Designing a minibinder against a bacterial DUF6228 protein

The target is a bacterial protein of the DUF6228 family, or possibly one domain of it. Its binding site consists mostly of loops, with charged side chains surrounding a few hydrophobic ones.

Target sequence: MVEEDKTSPAVHVGGGRPRAIKLCFHRLTRSFPEEQDDSMRDFLVTAHSEAVQIEVTVRPWAGDGLDVFLAELAEEFRGWNGARIWRSLERDLTLSAEHAGSHVQLTWGLHDRLPDDEWHFEATTDHAPGEAMRNLAIEMRTFLESEPLE

Starting binder, 93 residues: DDDEELDDKIKKELIELMEQFAEVLKERRGIDIRFDPRKVNFKSSDELIDWFIDELEERDNPEDAREFKRYFKGLKERLRARYERRYRRRRRR

All structures and binding effects here are model predictions, and experiments might show something different.

The binder initially presents helices 1 and 3. Helix 1 lies against target Trp61 and Leu89, while helix 3 offers arginines to target Glu35, Glu90, Asp117 and Glu118. Each mutant is compared with the template, the best design so far, and its mutations are carried forward only if it does better.

If Glu16→Thr and Phe21→Trp go ahead, the template is predicted to be roughly matched as a binder. The larger ring at 21 leaves target Trp61 for Leu89, while binder Asp64 picks up Trp61. Thr16 only grazes target Arg113, so packing seems mainly to be redistributed.

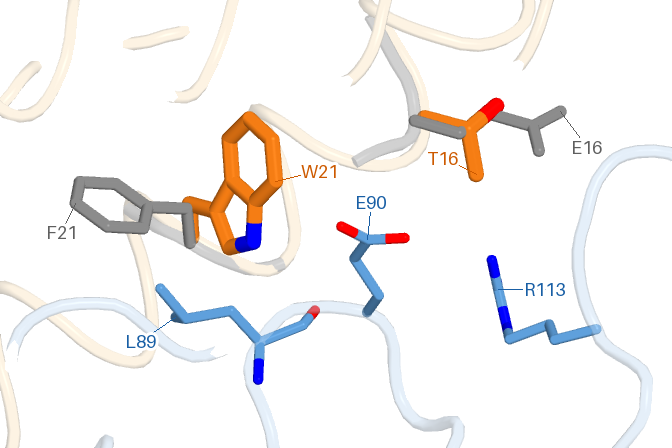
Phe21→Trp and Glu16→Thr near target Leu89, Glu90 and Arg113, with the old binder overlaid on the new pose, old side chains gray, new ones orange and target residues blue. Only one of the repeated predictions is pictured each time, with dashes for its possible hydrogen bonds; the text goes by what most predictions agree on, which may be fewer bonds.

Phe21→Tyr with Leu79→Met has little effect on predicted binding. Tyr21 keeps target Trp61 and adds Leu89, and Met79 rests against target Leu114, which the leucine hardly reached. Even with new salt bridges elsewhere, these additions bring no clear benefit.

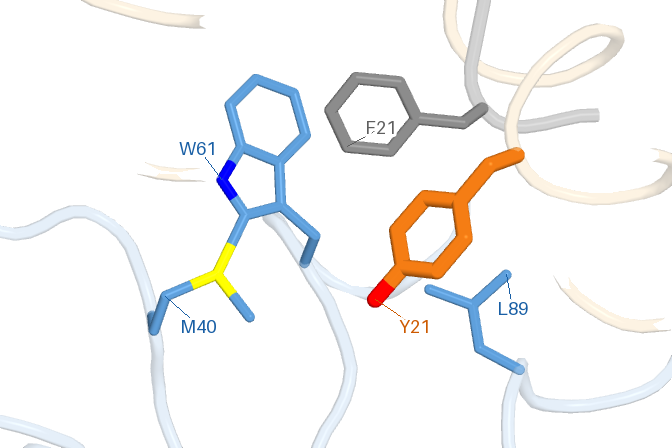
Phe21→Tyr with target Met40, Trp61 and Leu89.

The Arg29→Val, Arg78→Ile mutant loses predicted affinity, and no reliable pose emerges. In the template, Arg29 lies on target Trp61, while Arg78 touches target Leu114 and pairs with Glu90, despite the like charge of nearby Arg59. Short, branched replacements lack both reach and charge, and either loss could matter.

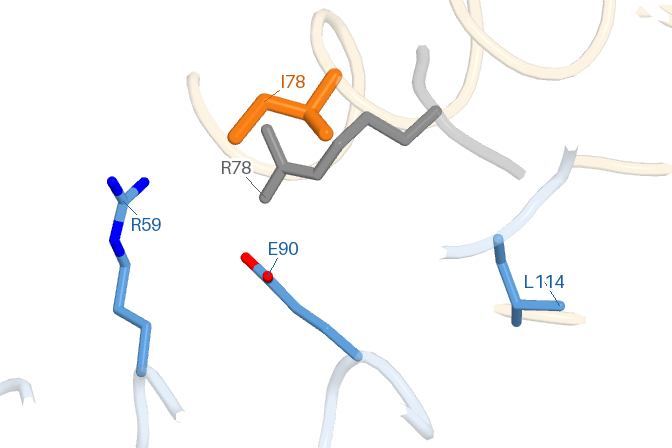
Arg78→Ile with target Arg59, Glu90 and Leu114.

With Phe21→Met and Glu27→Ile, the mutant is expected to bind about as well as the template. Met21 still covers target Trp61, and Ile27 meets target Val68 as the glutamate did. Position 21 apparently does not require an aromatic ring here.

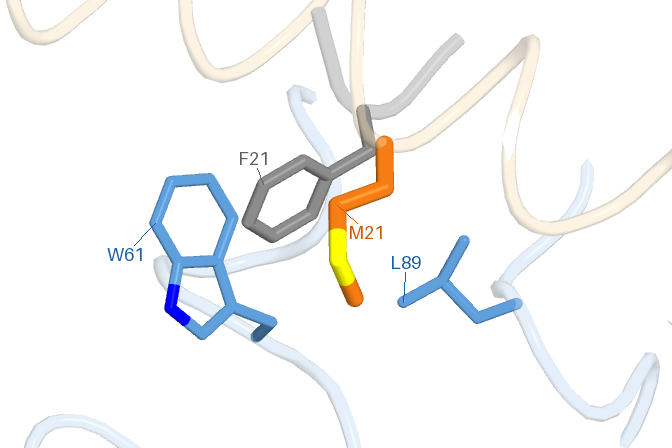
Phe21→Met with target Trp61 and Leu89.

Ala81→Val with Arg89→Lys leaves modelled binding essentially unchanged. Val81 gives up the alanine's contact with target Pro115, and Lys89 loses a faint touch on target Glu118. Binder Arg86 gains a salt bridge to target Asp112, which may compensate.

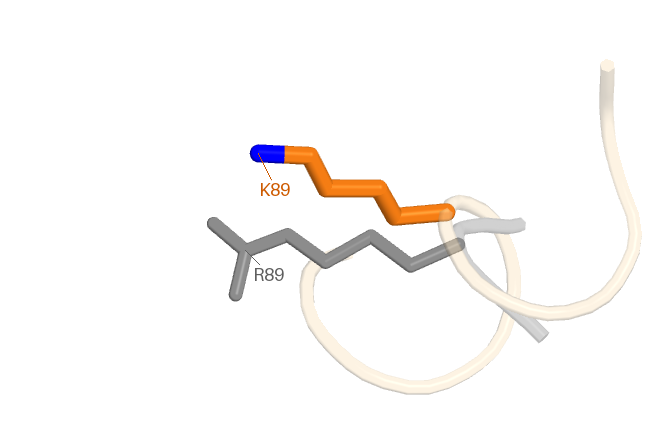
Arg89→Lys, with the old binder overlaid on the new pose and no target residue near enough to draw.

The Arg70→Phe, Arg78→Gly mutant drops in predicted affinity and cannot be placed with confidence. Neither replacement can keep the arginines' salt bridges, to target Glu35 and Glu90 respectively. Glycine also tends to destabilize helices, so several causes are possible.

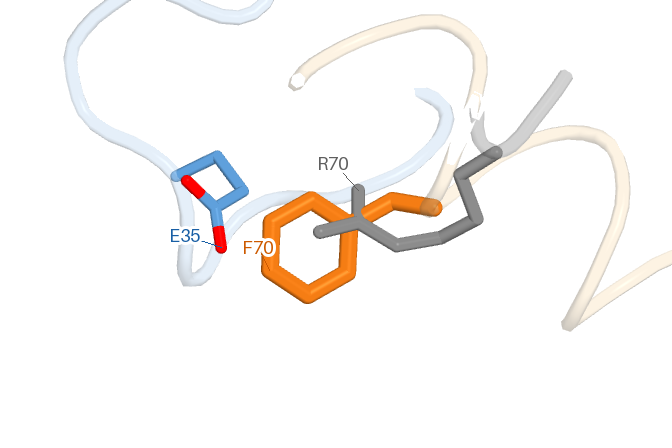
Arg70→Phe with target Glu35.

Making Arg70→His and Arg85→Lys gives a predicted tie with the template. The pose shifts, His70 touches target Glu35 without a salt bridge, and Lys85 lets go of target Pro115, Asp116 and Glu118. Those arginine contacts seem dispensable at this stage, perhaps helped by binder Glu67 moving away from the like-charged target Asp38.

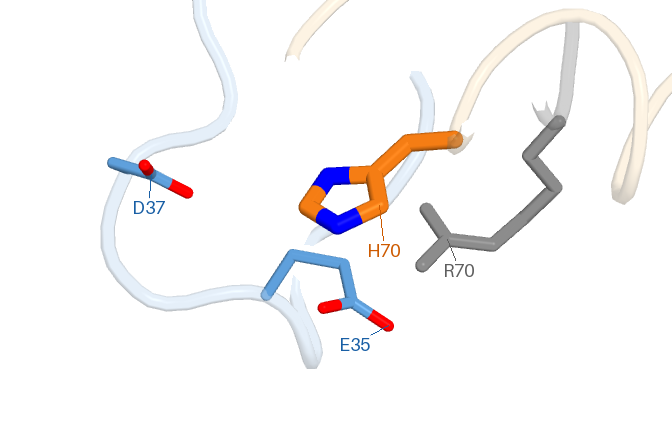
Arg70→His with target Glu35 and Asp37.

Asp7→Glu with Leu17→Gln greatly improves predicted binding, and this mutant becomes the template. Position 7 has no steady contact before or after. Position 17 gives up packing on target Leu89 and only brushes Arg113. These local contacts do not explain the gain, but the whole binder shifts. Its Phe21 now sits on target Leu89, Glu67 meets target Ser39, and Arg70 reaches target Phe32 and Asp38 as well as Glu35. The new placement probably matters, though neither mutation can be credited alone.

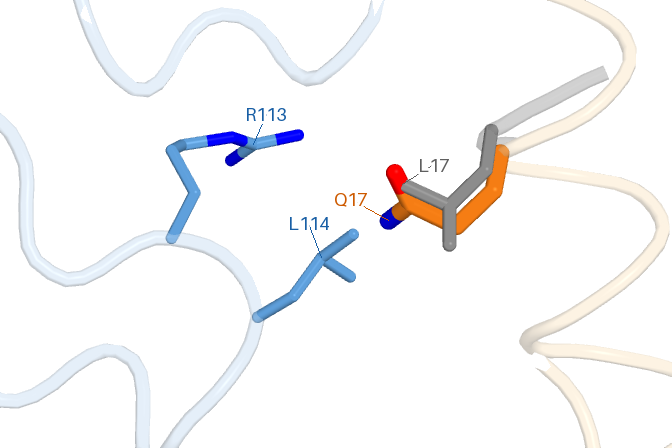
Leu17→Gln with target Arg113 and Leu114, the old binder overlaid on the new pose.

The Arg28→Phe, Arg78→Val mutant suffers a large loss of predicted affinity, with no dependable pose. Arg28 lies against target Asp64 in the template, an acidic neighbor poorly suited to phenylalanine. Valine at 78 again removes the charge partner of target Glu90.

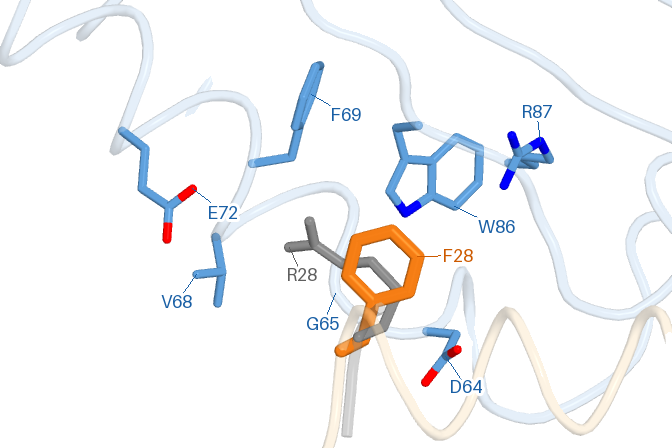
Arg28→Phe overlaid on the template's pose, with target Asp64, Gly65, Val68 and neighbors.

If Gln17→Tyr and Arg78→Ile are made, the template is expected to remain much the better binder. The mutant's placement is uncertain. A bulky ring may fit badly where glutamine skims target Arg113, but losing the salt bridge from 78 to target Glu90 could also account for the result.

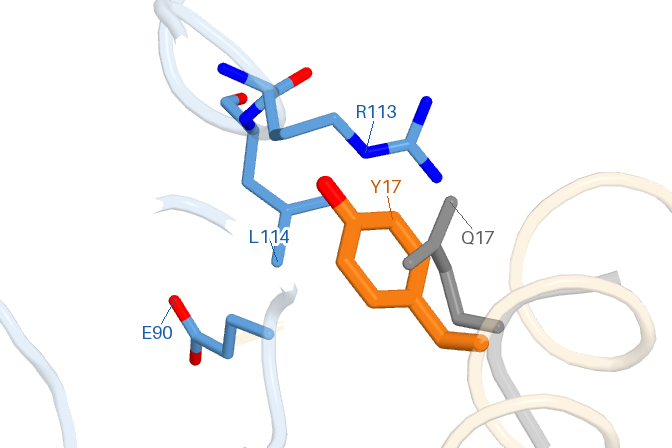
Gln17→Tyr overlaid on the template's pose, with target Glu90, Arg113 and Leu114.

Glu27→Gln with Leu75→Glu sharply weakens predicted binding and leaves no trustworthy pose. Glu27 has no steady contact in this template, whereas Leu75 lies against target Leu114. The likelier cause is therefore a carboxylate placed on a hydrophobic contact, close to the acidic target Glu90.

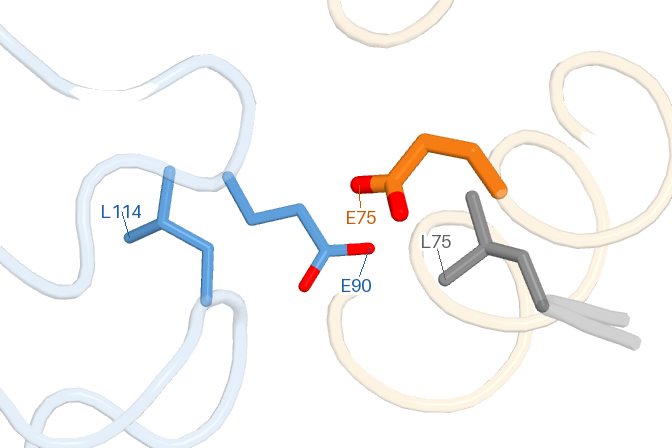
Leu75→Glu with target Glu90 and Leu114.

The Phe21→Met, Arg70→Leu mutant loses computed affinity. Met21 preserves the contact with target Leu89. Leu70 still touches target Phe32 and Glu35 but cannot form the salt bridges to Glu35 and Asp38. Since histidine was tolerated at 70 before the binder shifted, the charge may matter particularly in the present pose.

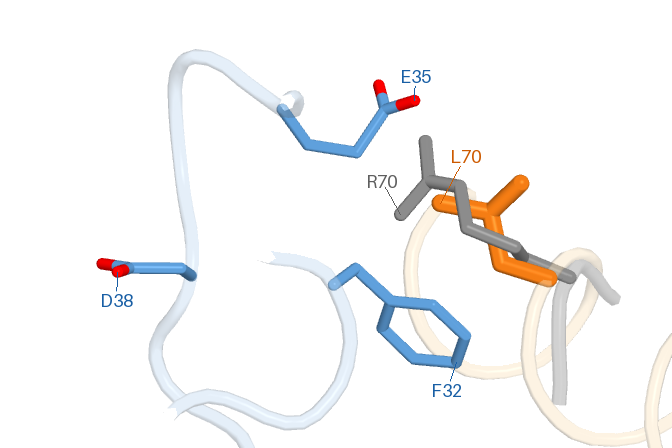
Arg70→Leu with target Phe32, Glu35 and Asp38.

With Phe21→Leu and Arg89→Ala, the template is about equalled in predicted binding. Leu21 scarcely reaches target Leu89, and Ala89 drops a salt bridge to target Glu118. Neither contact seems essential, though rearrangements along target Arg113 to Asp116 may offset the losses.

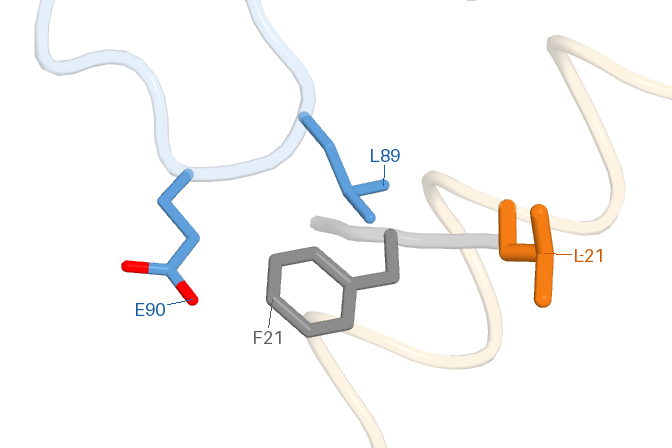
Phe21→Leu with target Leu89 and Glu90.

Gln20→Phe with Gly74→Ser improves predicted binding, giving a new template. Gln20 touched only target Arg91, whereas Phe20 spreads across Arg87, Leu89 and Arg91. An aromatic ring suits a leucine flanked by arginines, whose flat charged groups can stack against it. Ser74 adds a contact with target Phe32 that glycine lacked, and binder Gln17 now hydrogen bonds to target Arg91. Both mutations may contribute.

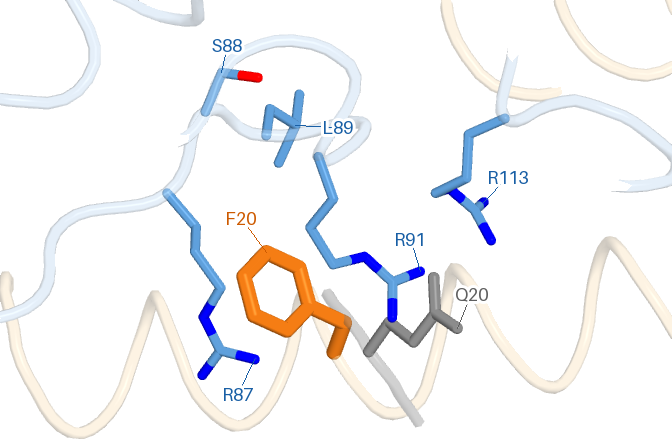
Gln20→Phe with target Arg87, Ser88, Leu89, Arg91 and Arg113.

The Glu16→Asp, Arg82→Ile mutant gains predicted affinity and takes over as template. Glu16 made only glancing contact with target Arg91, but the shorter aspartate forms salt bridges with Arg91 and Arg113. Ile82 keeps the packing on target Pro115 while surrendering a salt bridge to Asp112 and a hydrogen bond to the Leu114 backbone. Better charge pairing at 16 is a plausible reason for the gain, although it is not tested alone.

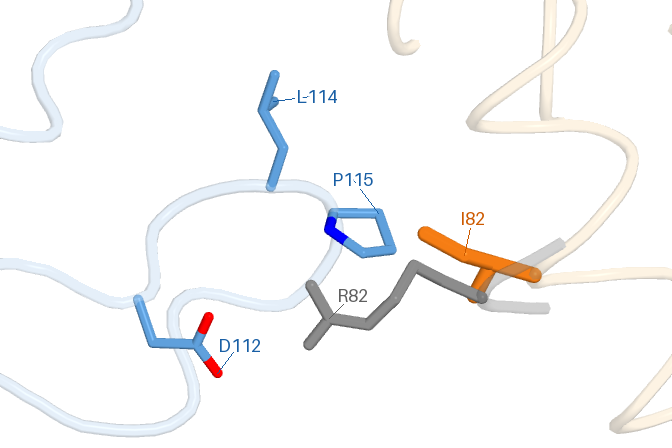
Arg82→Ile with target Asp112, Leu114 and Pro115.

If Arg70→Gln and Arg78→Gln go ahead, the template is predicted to stay the better binder. Gln70 still lies on target Phe32 and Glu35 but makes no salt bridges, and Gln78 loses steady contact altogether. Polarity alone apparently cannot replace both charges.

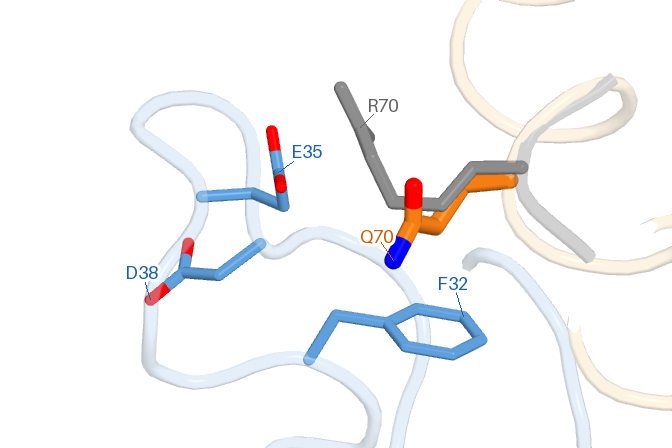
Arg70→Gln with target Phe32, Glu35 and Asp38.

The best design overall thus carries Asp7→Glu, Glu16→Asp, Leu17→Gln, Gln20→Phe, Gly74→Ser and Arg82→Ile. It is predicted to bind far better than the starting design, and its interface is modelled with confidence.

Final binder: DDDEELEDKIKKELIDQMEFFAEVLKERRGIDIRFDPRKVNFKSSDELIDWFIDELEERDNPEDAREFKRYFKSLKERLRAIYERRYRRRRRR

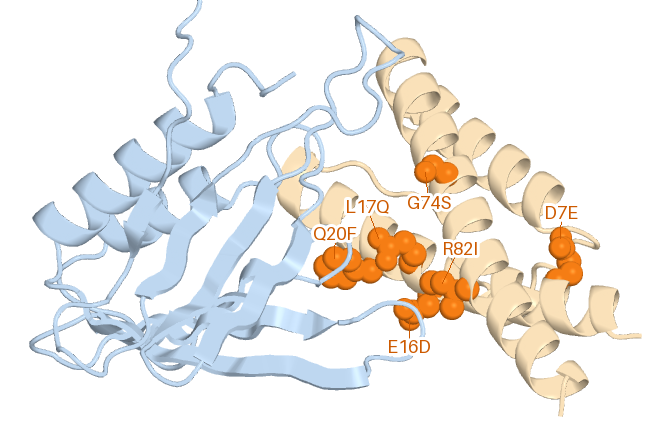
The final complex, with the target pale blue, the binder pale orange and side chains that differ from the start as orange spheres.

On helix 1, the predictions favor a short acid at 16 for target Arg91 and Arg113, glutamine at 17 to hydrogen bond with target Arg91 and the Leu89 backbone, and an aromatic ring at 20 across target Arg87, Leu89 and Arg91. Position 21 accepts a range of hydrophobic side chains.

On helix 3, they favor arginine at 70 for target Glu35 and Asp38, and at 78 for target Glu90. Between these, binder Tyr71 packs against target Met40 and Leu89 and hydrogen bonds to Glu90, while Ser74 meets target Phe32. Isoleucine at 82 suffices against target Pro115, and the arginines at 85 and 89 appear replaceable.

The predictions argue against an acid at 75, a neutral side chain at 70 in the final pose and, most consistently, replacing Arg78. Every mutant lacking that arginine fares worse, although each also carries a second mutation, so its importance remains an inference.